Student: Which two proteins are we looking at?

Tutor: The target is a hydrogenase maturation protease from an unclassified Spirochaetota bacterium, and the sequence may be only one domain of it. The binder is a 70-residue miniprotein.

Target sequence: MRRVLILGIGNLLKSDDGLGVHIIRYMEESAVTLPDGVELLDGGTAGFDLLGLIEDYDKIVIVDALKTDDKPGSIYRFTPEHAVETRSRFSLHEVGIMEVIRVLKIMDRNPEIEFVGIVPENIRDIDINISPAVKESIPRAVEVILDAAIH
Starting binder sequence: PTAFEYYTAMFRDPARLLAARLGRDATVTAREDGDDIVVIIDLYRPGEADDPDAEPLQRPEFVLPGALAR

Student: Where does the binder sit?

Tutor: On a mostly greasy patch of target helix: Phe48, Leu51, Val103, Ile106 and Met107, with Glu99 and Arg102 alongside. Target loops add Glu55, Val95, Asp108 and Arg109 at the rim. The binder's helix 1 supplies Met10, Phe11, Pro14, Leu17, Leu18, Arg21 and Leu22. Pro60, in a loop, meets Ile106. In strand 3, the backbone of Glu61 hydrogen-bonds to Arg102, and Phe62 lies against Arg102 and Val103. Structures and outcomes alike are computed, not measured: each mutation is judged from a predicted complex.

Student: Start with strand 3. Does Phe62 to Arg make the binder–target association less stable?

Tutor: Yes, much less stable, by prediction. Phe62 covers target Arg102 and Val103, whereas the model cannot place Arg62 reliably. A likely reason is charge: arginine brings a positive group towards the target's own Arg102 and offers little to Val103. The starting design remains the running best.

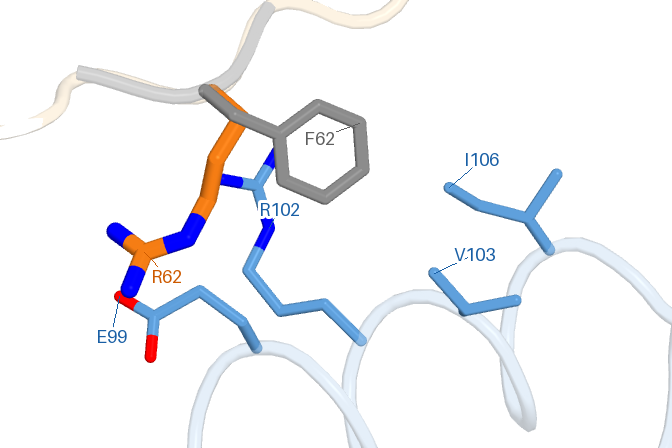
Phe62 to Arg laid onto the earlier design's pose, with the old side chain gray, the new one orange, and target residues Glu99, Arg102, Val103 and Ile106 blue. These views use one predicted model apiece and draw its polar contacts as dashes; a bond that most other predictions lack is treated as absent in the text.

Student: Now two helix 1 mutations together, Pro14 to Leu and Leu18 to Ile. Which better describes the variant: a stronger binder than the running best, or a weaker one?

Tutor: A stronger one, the model predicts, and it becomes the running best. Leu14 keeps proline's contact with target Phe48 and adds Val103. Ile18 touches the same Val103, Ile106 and Met107 as Leu18 did. The extra greasy contact at 14 may help, but the pair was tried together, so neither mutation can claim the credit.

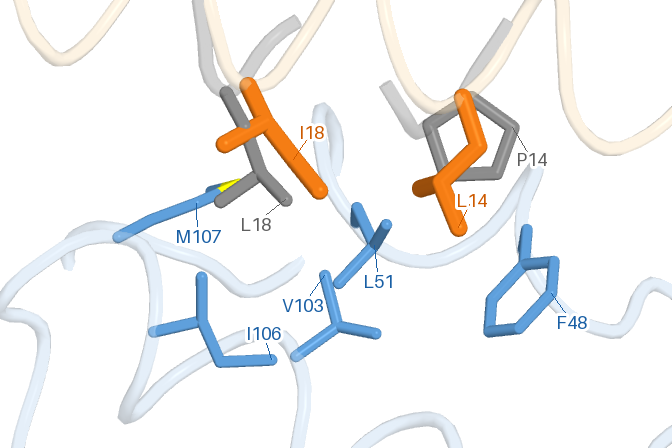
Pro14 to Leu and Leu18 to Ile, with target residues Phe48, Leu51, Val103, Ile106 and Met107.

Student: Early in helix 1, could Tyr6 to Lys cost the binder some of its grip?

Tutor: No, the predicted grip stays about as before, and the running best is unchanged. Tyr6 rests against target Glu94; Lys6 has no steady contact, despite a charge opposite to glutamate's. The tyrosine's contact therefore seems to matter little.

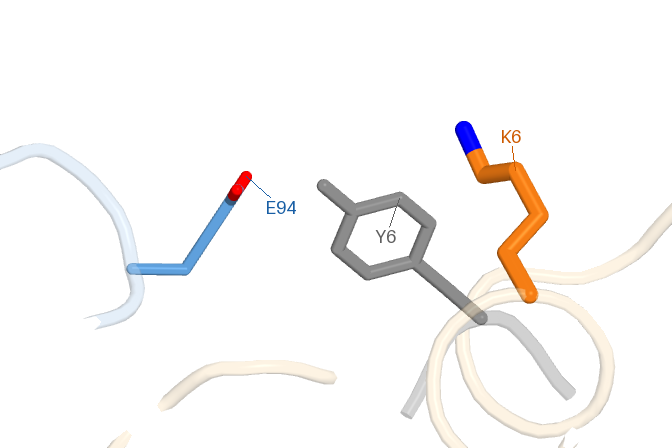
Tyr6 to Lys, with target residue Glu94.

Student: Explain how Ile18 to Phe changes binding.

Tutor: It is predicted to erode binding badly, so Ile18 stays. Phe18 still reaches target Val103, Ile106 and Met107, but the binder's Leu17 loses Leu51. The larger ring probably fits poorly in a spot that isoleucine already fills.

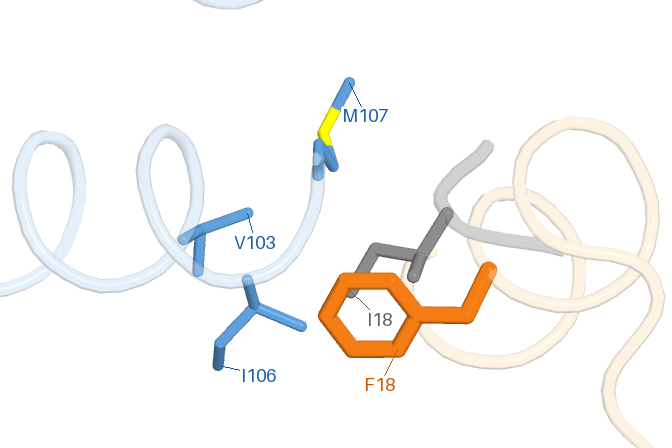
Ile18 to Phe, with target residues Val103, Ile106 and Met107.

Student: Weaker or stronger: the binder with both Met10 to Ala and Arg21 to Ala, on helix 1?

Tutor: Weaker, and by a wide margin in the predictions; the running best holds. Met10 touches target Phe48 and Val95, and Ala10 touches nothing steadily. Arg21 forms a salt bridge with Glu55 and also lies against Met107, although it sits near the like-charged Arg109. Ala21 keeps only Met107. Both side chains shrink, which plausibly explains the loss, but the trial cannot divide the blame.

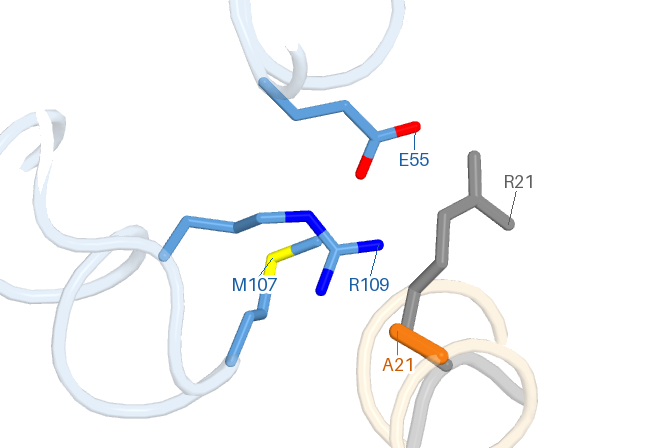
Arg21 to Ala, with target residues Glu55, Met107 and Arg109.

Student: Near the end of helix 1, describe the binding consequence of Leu22 to Glu.

Tutor: Decline, and a large one as modelled, so Leu22 is kept. Leu22 lies against target Met107 and Asp108. Glu22 still touches Met107 and gains a salt bridge with Arg109, while Leu17 loses Leu51. The new charge pair evidently doesn't compensate, perhaps because a charged group suits the greasy Met107 poorly and sits near the negative Asp108.

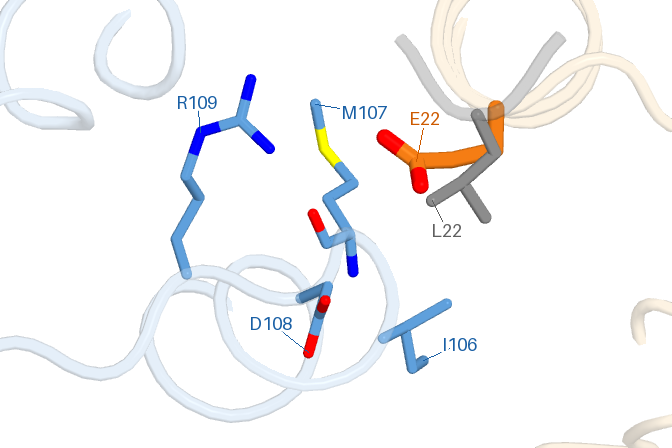
Leu22 to Glu, with target residues Ile106, Met107, Asp108 and Arg109.

Student: Back to position 18. Does Ile18 to Val make the association less stable?

Tutor: No, its predicted stability is about the same, and the running best stays as it is. Val18 keeps target Met107 but no longer reaches Val103 or Ile106. Valine is slightly smaller yet still greasy and branched, which may be why the loss of contact costs so little.

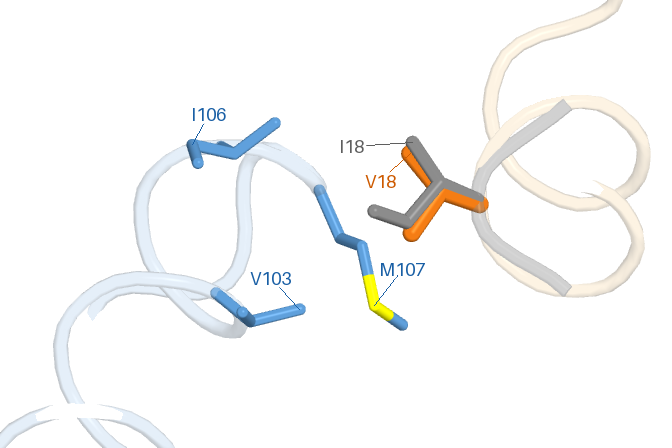
Ile18 to Val, with target residues Val103, Ile106 and Met107.

Student: In the loop before strand 3, take Pro60 to Met. A stronger binder than the running best, or a weaker one?

Tutor: A much weaker one, by prediction, so Pro60 remains. Met60 touches target Ile106 just as proline does, but the neighbors shift. Phe62 swaps Arg102 for Phe48 and Glu99, Leu17 loses Leu51, and Ile18 loses Ile106. Methionine is longer and more flexible than proline, which may disturb the surrounding fit.

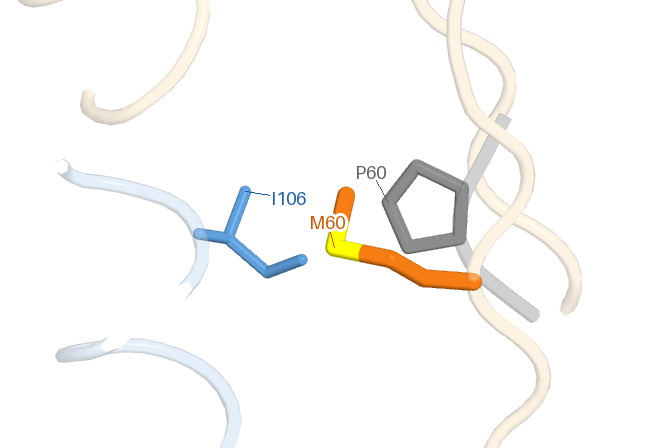
Pro60 to Met, with target residue Ile106.

Student: Could Leu22 to Gln on helix 1, made with Leu43 to Phe on strand 2, cost the binder some of its grip?

Tutor: Yes, the grip is expected to loosen clearly, though not drastically. The running best stands. Gln22's side chain gains a hydrogen bond to the backbone of target Ile106 but gives up Leu22's contacts with Met107 and Asp108. Residue 43 only grazes Ile106, before and after. Leu17 also loses Leu51, and Ile18 loses Val103. Trading a greasy side chain for a polar one may hurt here, but the two mutations aren't separated.

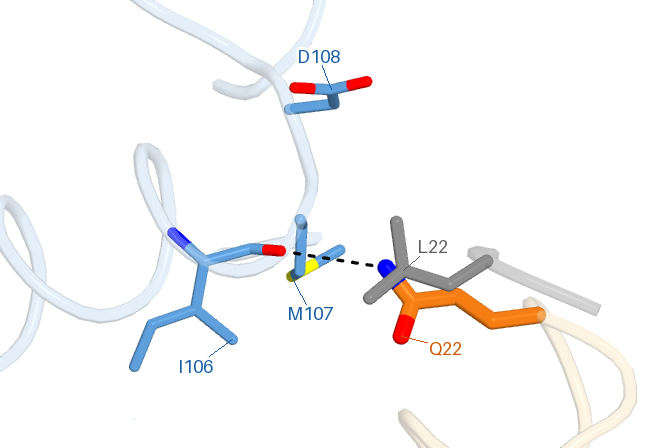
Leu22 to Gln, with target residues Ile106, Met107 and Asp108.

Student: Explain how Phe11 to Met on helix 1, together with Pro60 to Leu in the loop, changes binding.

Tutor: Together they are predicted to erode it severely, and neither is carried forward. Met11 still meets target Phe48, and Leu60 still meets Ile106. Elsewhere, Phe62 gains Phe48 and Ile18 loses Ile106. Met11 gives up an aromatic ring and Leu60 gives up proline's rigidity; either could matter, and this trial can't say which does.

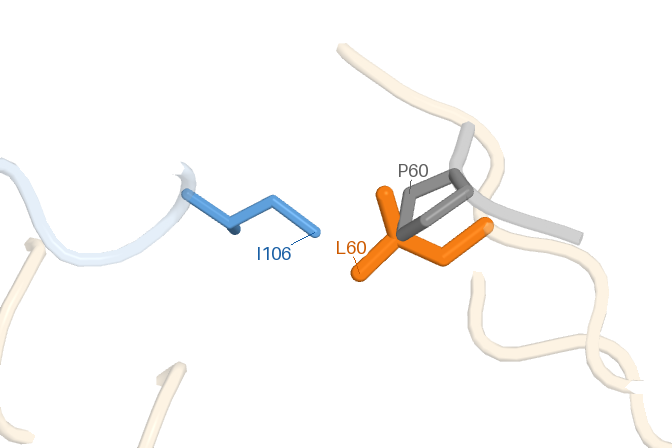
Pro60 to Leu, with target residue Ile106.

Student: Weaker or stronger: the binder with Arg21 to Ala on helix 1 and Leu64 to Arg on strand 3?

Tutor: Far weaker, according to the model, so the running best is kept. Ala21 loses the salt bridge with target Glu55 and keeps Met107. Leu64 merely brushes Glu94, while Arg64 forms a salt bridge with Glu99. Tyr7 also gains contact with His93, including a hydrogen bond to its backbone. These gains don't rescue the pair. Losing the charge match at Glu55 may contribute, though the mutations came together.

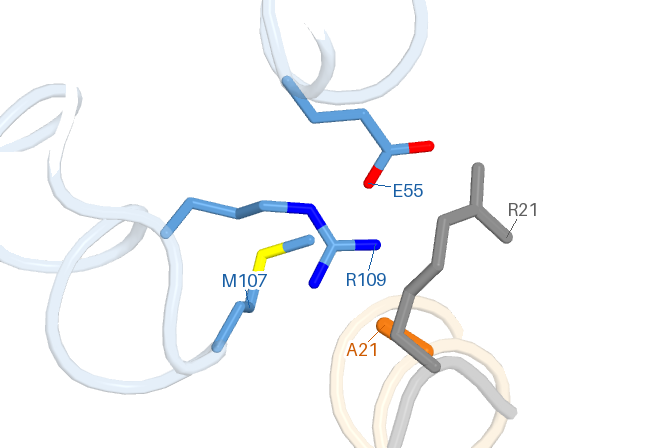
Arg21 to Ala, with target residues Glu55, Met107 and Arg109.

Student: In the loop near Pro60, describe the binding consequence of Gln58 to Val.

Tutor: Decline, a plain one in the predictions, and Gln58 stays. Gln58 makes only marginal contact with target Ile106, and Val58 makes none that lasts. So small a change in contact doesn't really explain the drop. Valine does lose glutamine's ability to hydrogen-bond, which may play a part.

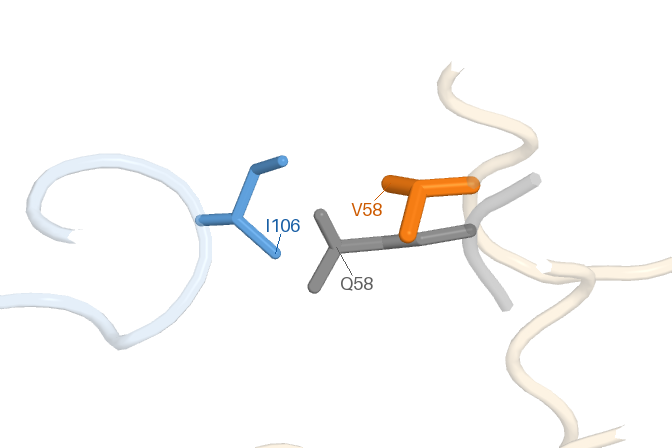
Gln58 to Val, with target residue Ile106.

Student: Does changing helix 1 twice, Leu17 to Pro and Arg21 to Phe, make the association less stable?

Tutor: Yes, far less stable, as computed, and the running best is unchanged. Leu17 covers target Leu51, and Arg21 pairs with Glu55 and touches Met107. In the variant, neither new side chain can be placed with confidence. Proline tends to disrupt a helix, and phenylalanine can't pair with Glu55, so both are plausible culprits that this trial leaves tangled.

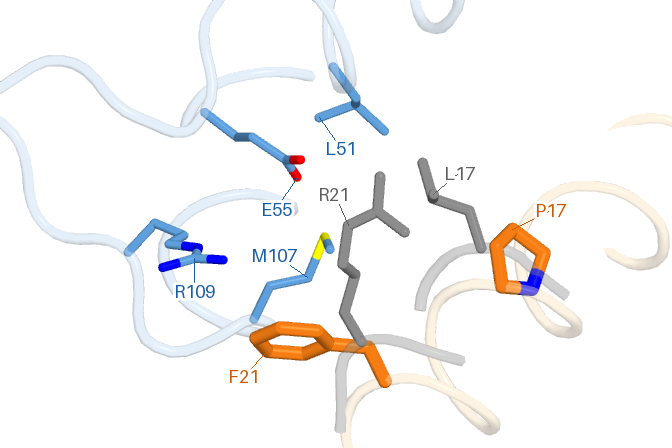
Leu17 to Pro and Arg21 to Phe, with target residues Leu51, Glu55, Met107 and Arg109.

Student: Combine Tyr6 to Arg on helix 1 with Phe62 to Leu on strand 3. A stronger binder than the running best, or a weaker one?

Tutor: A much weaker one, the predictions say, so both original residues stay. Arg6 only skims target Glu94, which Tyr6 contacts properly. Leu62 still reaches Arg102 and Val103, as Phe62 does. The contact list therefore doesn't account for so large a loss. Leucine lacks phenylalanine's aromatic ring, a possible reason, but the mutations were not tested apart.

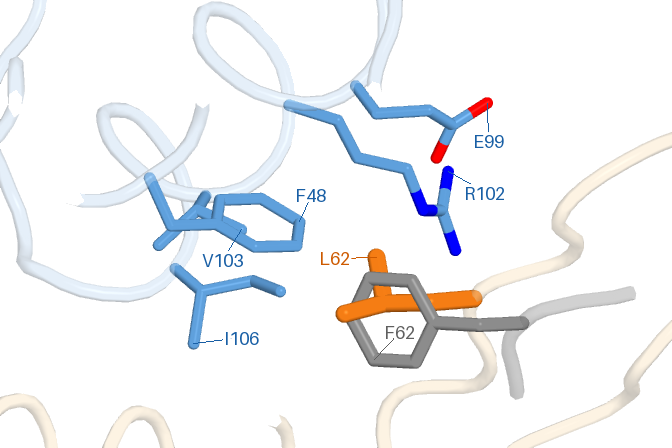
Phe62 to Leu, with target residues Phe48, Glu99, Arg102, Val103 and Ile106.

Student: Could Leu64 to His, on strand 3, cost the binder some of its grip?

Tutor: Yes, the predicted grip loosens plainly, and Leu64 is retained. Leu64 has only a faint contact with target Glu94, and His64 has no steady one. That is too little to explain the result. Histidine is more polar than leucine, but how that would weaken binding isn't visible in the contacts.

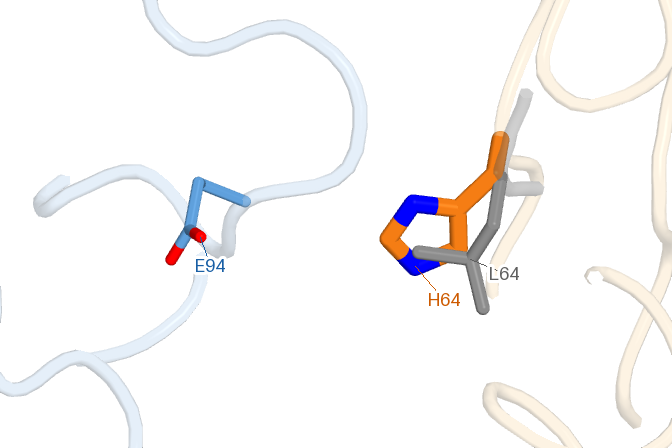
Leu64 to His, with target residue Glu94.

Student: Return to position 22. Explain how Leu22 to Phe changes binding.

Tutor: It is predicted to erode binding heavily, so the leucine stays. Phe22 touches target Glu55, Met107 and Arg109, more of the target than Leu22 does at Met107 and Asp108. Yet Ile18 loses Val103 and Ile106, and Arg21 moves away from Arg109. The bulkier ring probably displaces its neighbors.

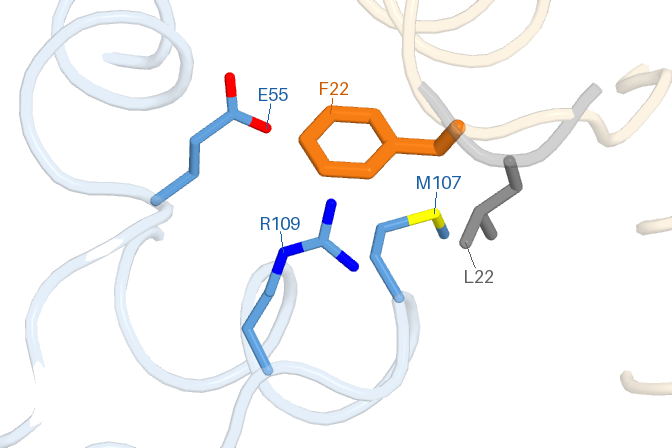
Leu22 to Phe, with the old binder laid onto the new pose and target residues Glu55, Met107 and Arg109.

Student: Weaker or stronger: the binder with Phe11 to Tyr, on helix 1?

Tutor: Stronger, by a plain margin in the predictions, and this variant becomes the running best. Tyr11 meets target Phe48 just as Phe11 does, so the contacts don't explain the gain. What is clear is that tyrosine keeps the aromatic ring and adds a polar hydroxyl.

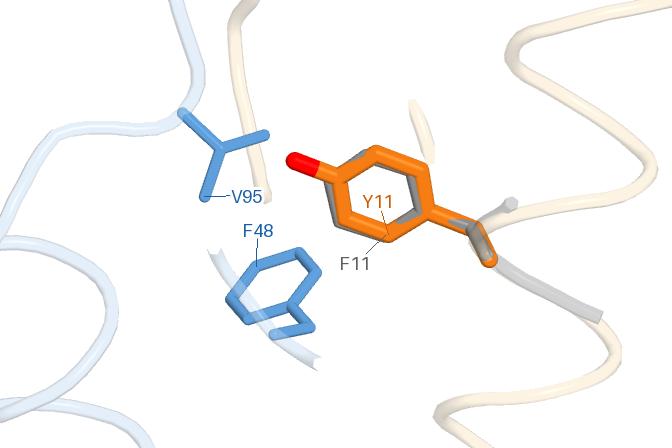
Phe11 to Tyr, with target residues Phe48 and Val95.

Student: One turn further along, describe the binding consequence of Leu14 to Lys.

Tutor: Decline, and a steep one by prediction, so the running best keeps Leu14. That leucine touches target Phe48 and Val103, while Lys14 can't be placed with confidence. A positive charge is probably a poor match for two greasy partners.

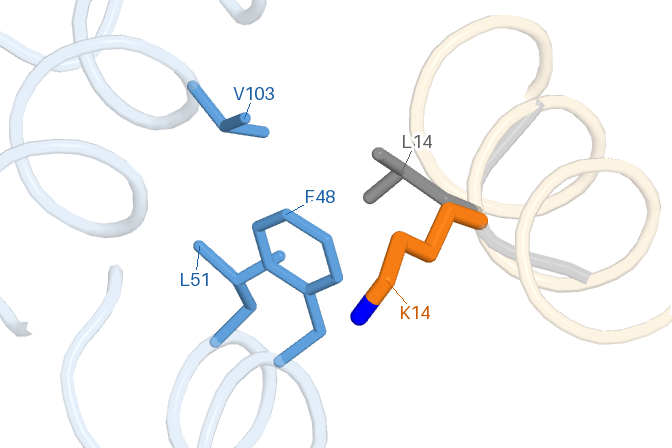
Leu14 to Lys laid onto the earlier design's pose, with target residues Phe48, Leu51 and Val103.

Student: And on strand 2, does Leu43 to Lys make the association less stable?

Tutor: Yes, much less stable, the model predicts, so the leucine stays. Leu43 just grazes target Ile106. Lys43's side chain hydrogen-bonds to the backbone of Ile106 and forms a salt bridge with Asp108. Tyr6 gains a hydrogen bond to Glu94, Ile41 gains Ile106, and Phe62 gains Phe48. But Tyr11 loses Phe48, and both Leu14 and Ile18 lose Val103. The new polar contacts seem to come at the expense of helix 1's greasy ones.

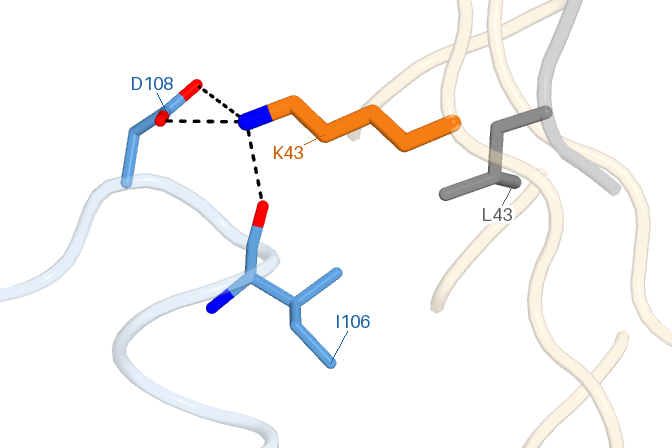
Leu43 to Lys, with target residues Ile106 and Asp108.

Student: So which design ends up best?

Tutor: The one carrying Phe11 to Tyr, Pro14 to Leu and Leu18 to Ile. It is predicted to be far better than the start, with a confidently modelled interface. Whether it really binds is unknown.

Final binder sequence: PTAFEYYTAMYRDLARLIAARLGRDATVTAREDGDDIVVIIDLYRPGEADDPDAEPLQRPEFVLPGALAR

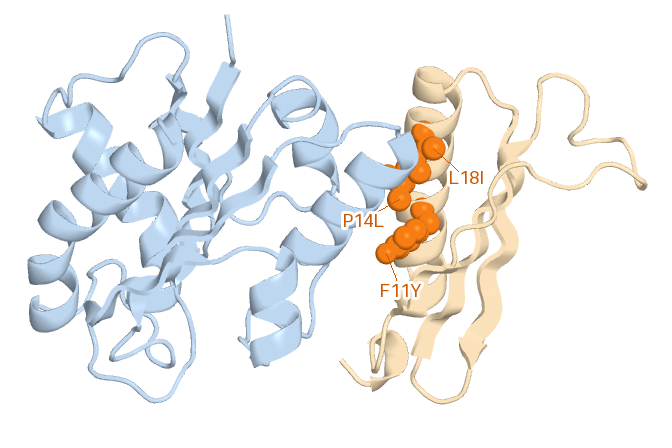
The whole final complex, with the target pale blue, the binder pale orange, and side chains that differ from the start shown as orange spheres.

Student: What does this target want from a binder?

Tutor: The predictions favor a greasy helix 1 laid over Phe48, Leu51, Val103, Ile106 and Met107. Position 14 favors leucine over lysine. Position 18 accepts isoleucine or valine, but not phenylalanine. Position 22 favors leucine: glutamate and phenylalanine each fare badly alone, and glutamine does worse alongside another mutation. Position 11 favors an aromatic, with tyrosine ahead of phenylalanine.

Student: And beyond those?

Tutor: Keep Phe62 against Arg102 and Val103; arginine there is clearly disfavored, and leucine is doubtful because it was tried only in a pair. Keep Pro60 beside Ile106, since methionine alone does much worse. Met10, Leu17 and Arg21, with its salt bridge to Glu55, look worth keeping, but they were changed only in combinations. At the edges, Gln58, Leu43 and Leu64 are best left alone, while Tyr6 tolerates lysine.

Student: What should a designer avoid?

Tutor: Charge or extra bulk where helix 1 meets the greasy patch, and any new polar contact bought by disturbing that helix. Salt bridges gained at positions 22 and 43 didn't prevent large predicted losses. Counting contacts isn't enough: the predictions favor new ones that leave the existing fit intact.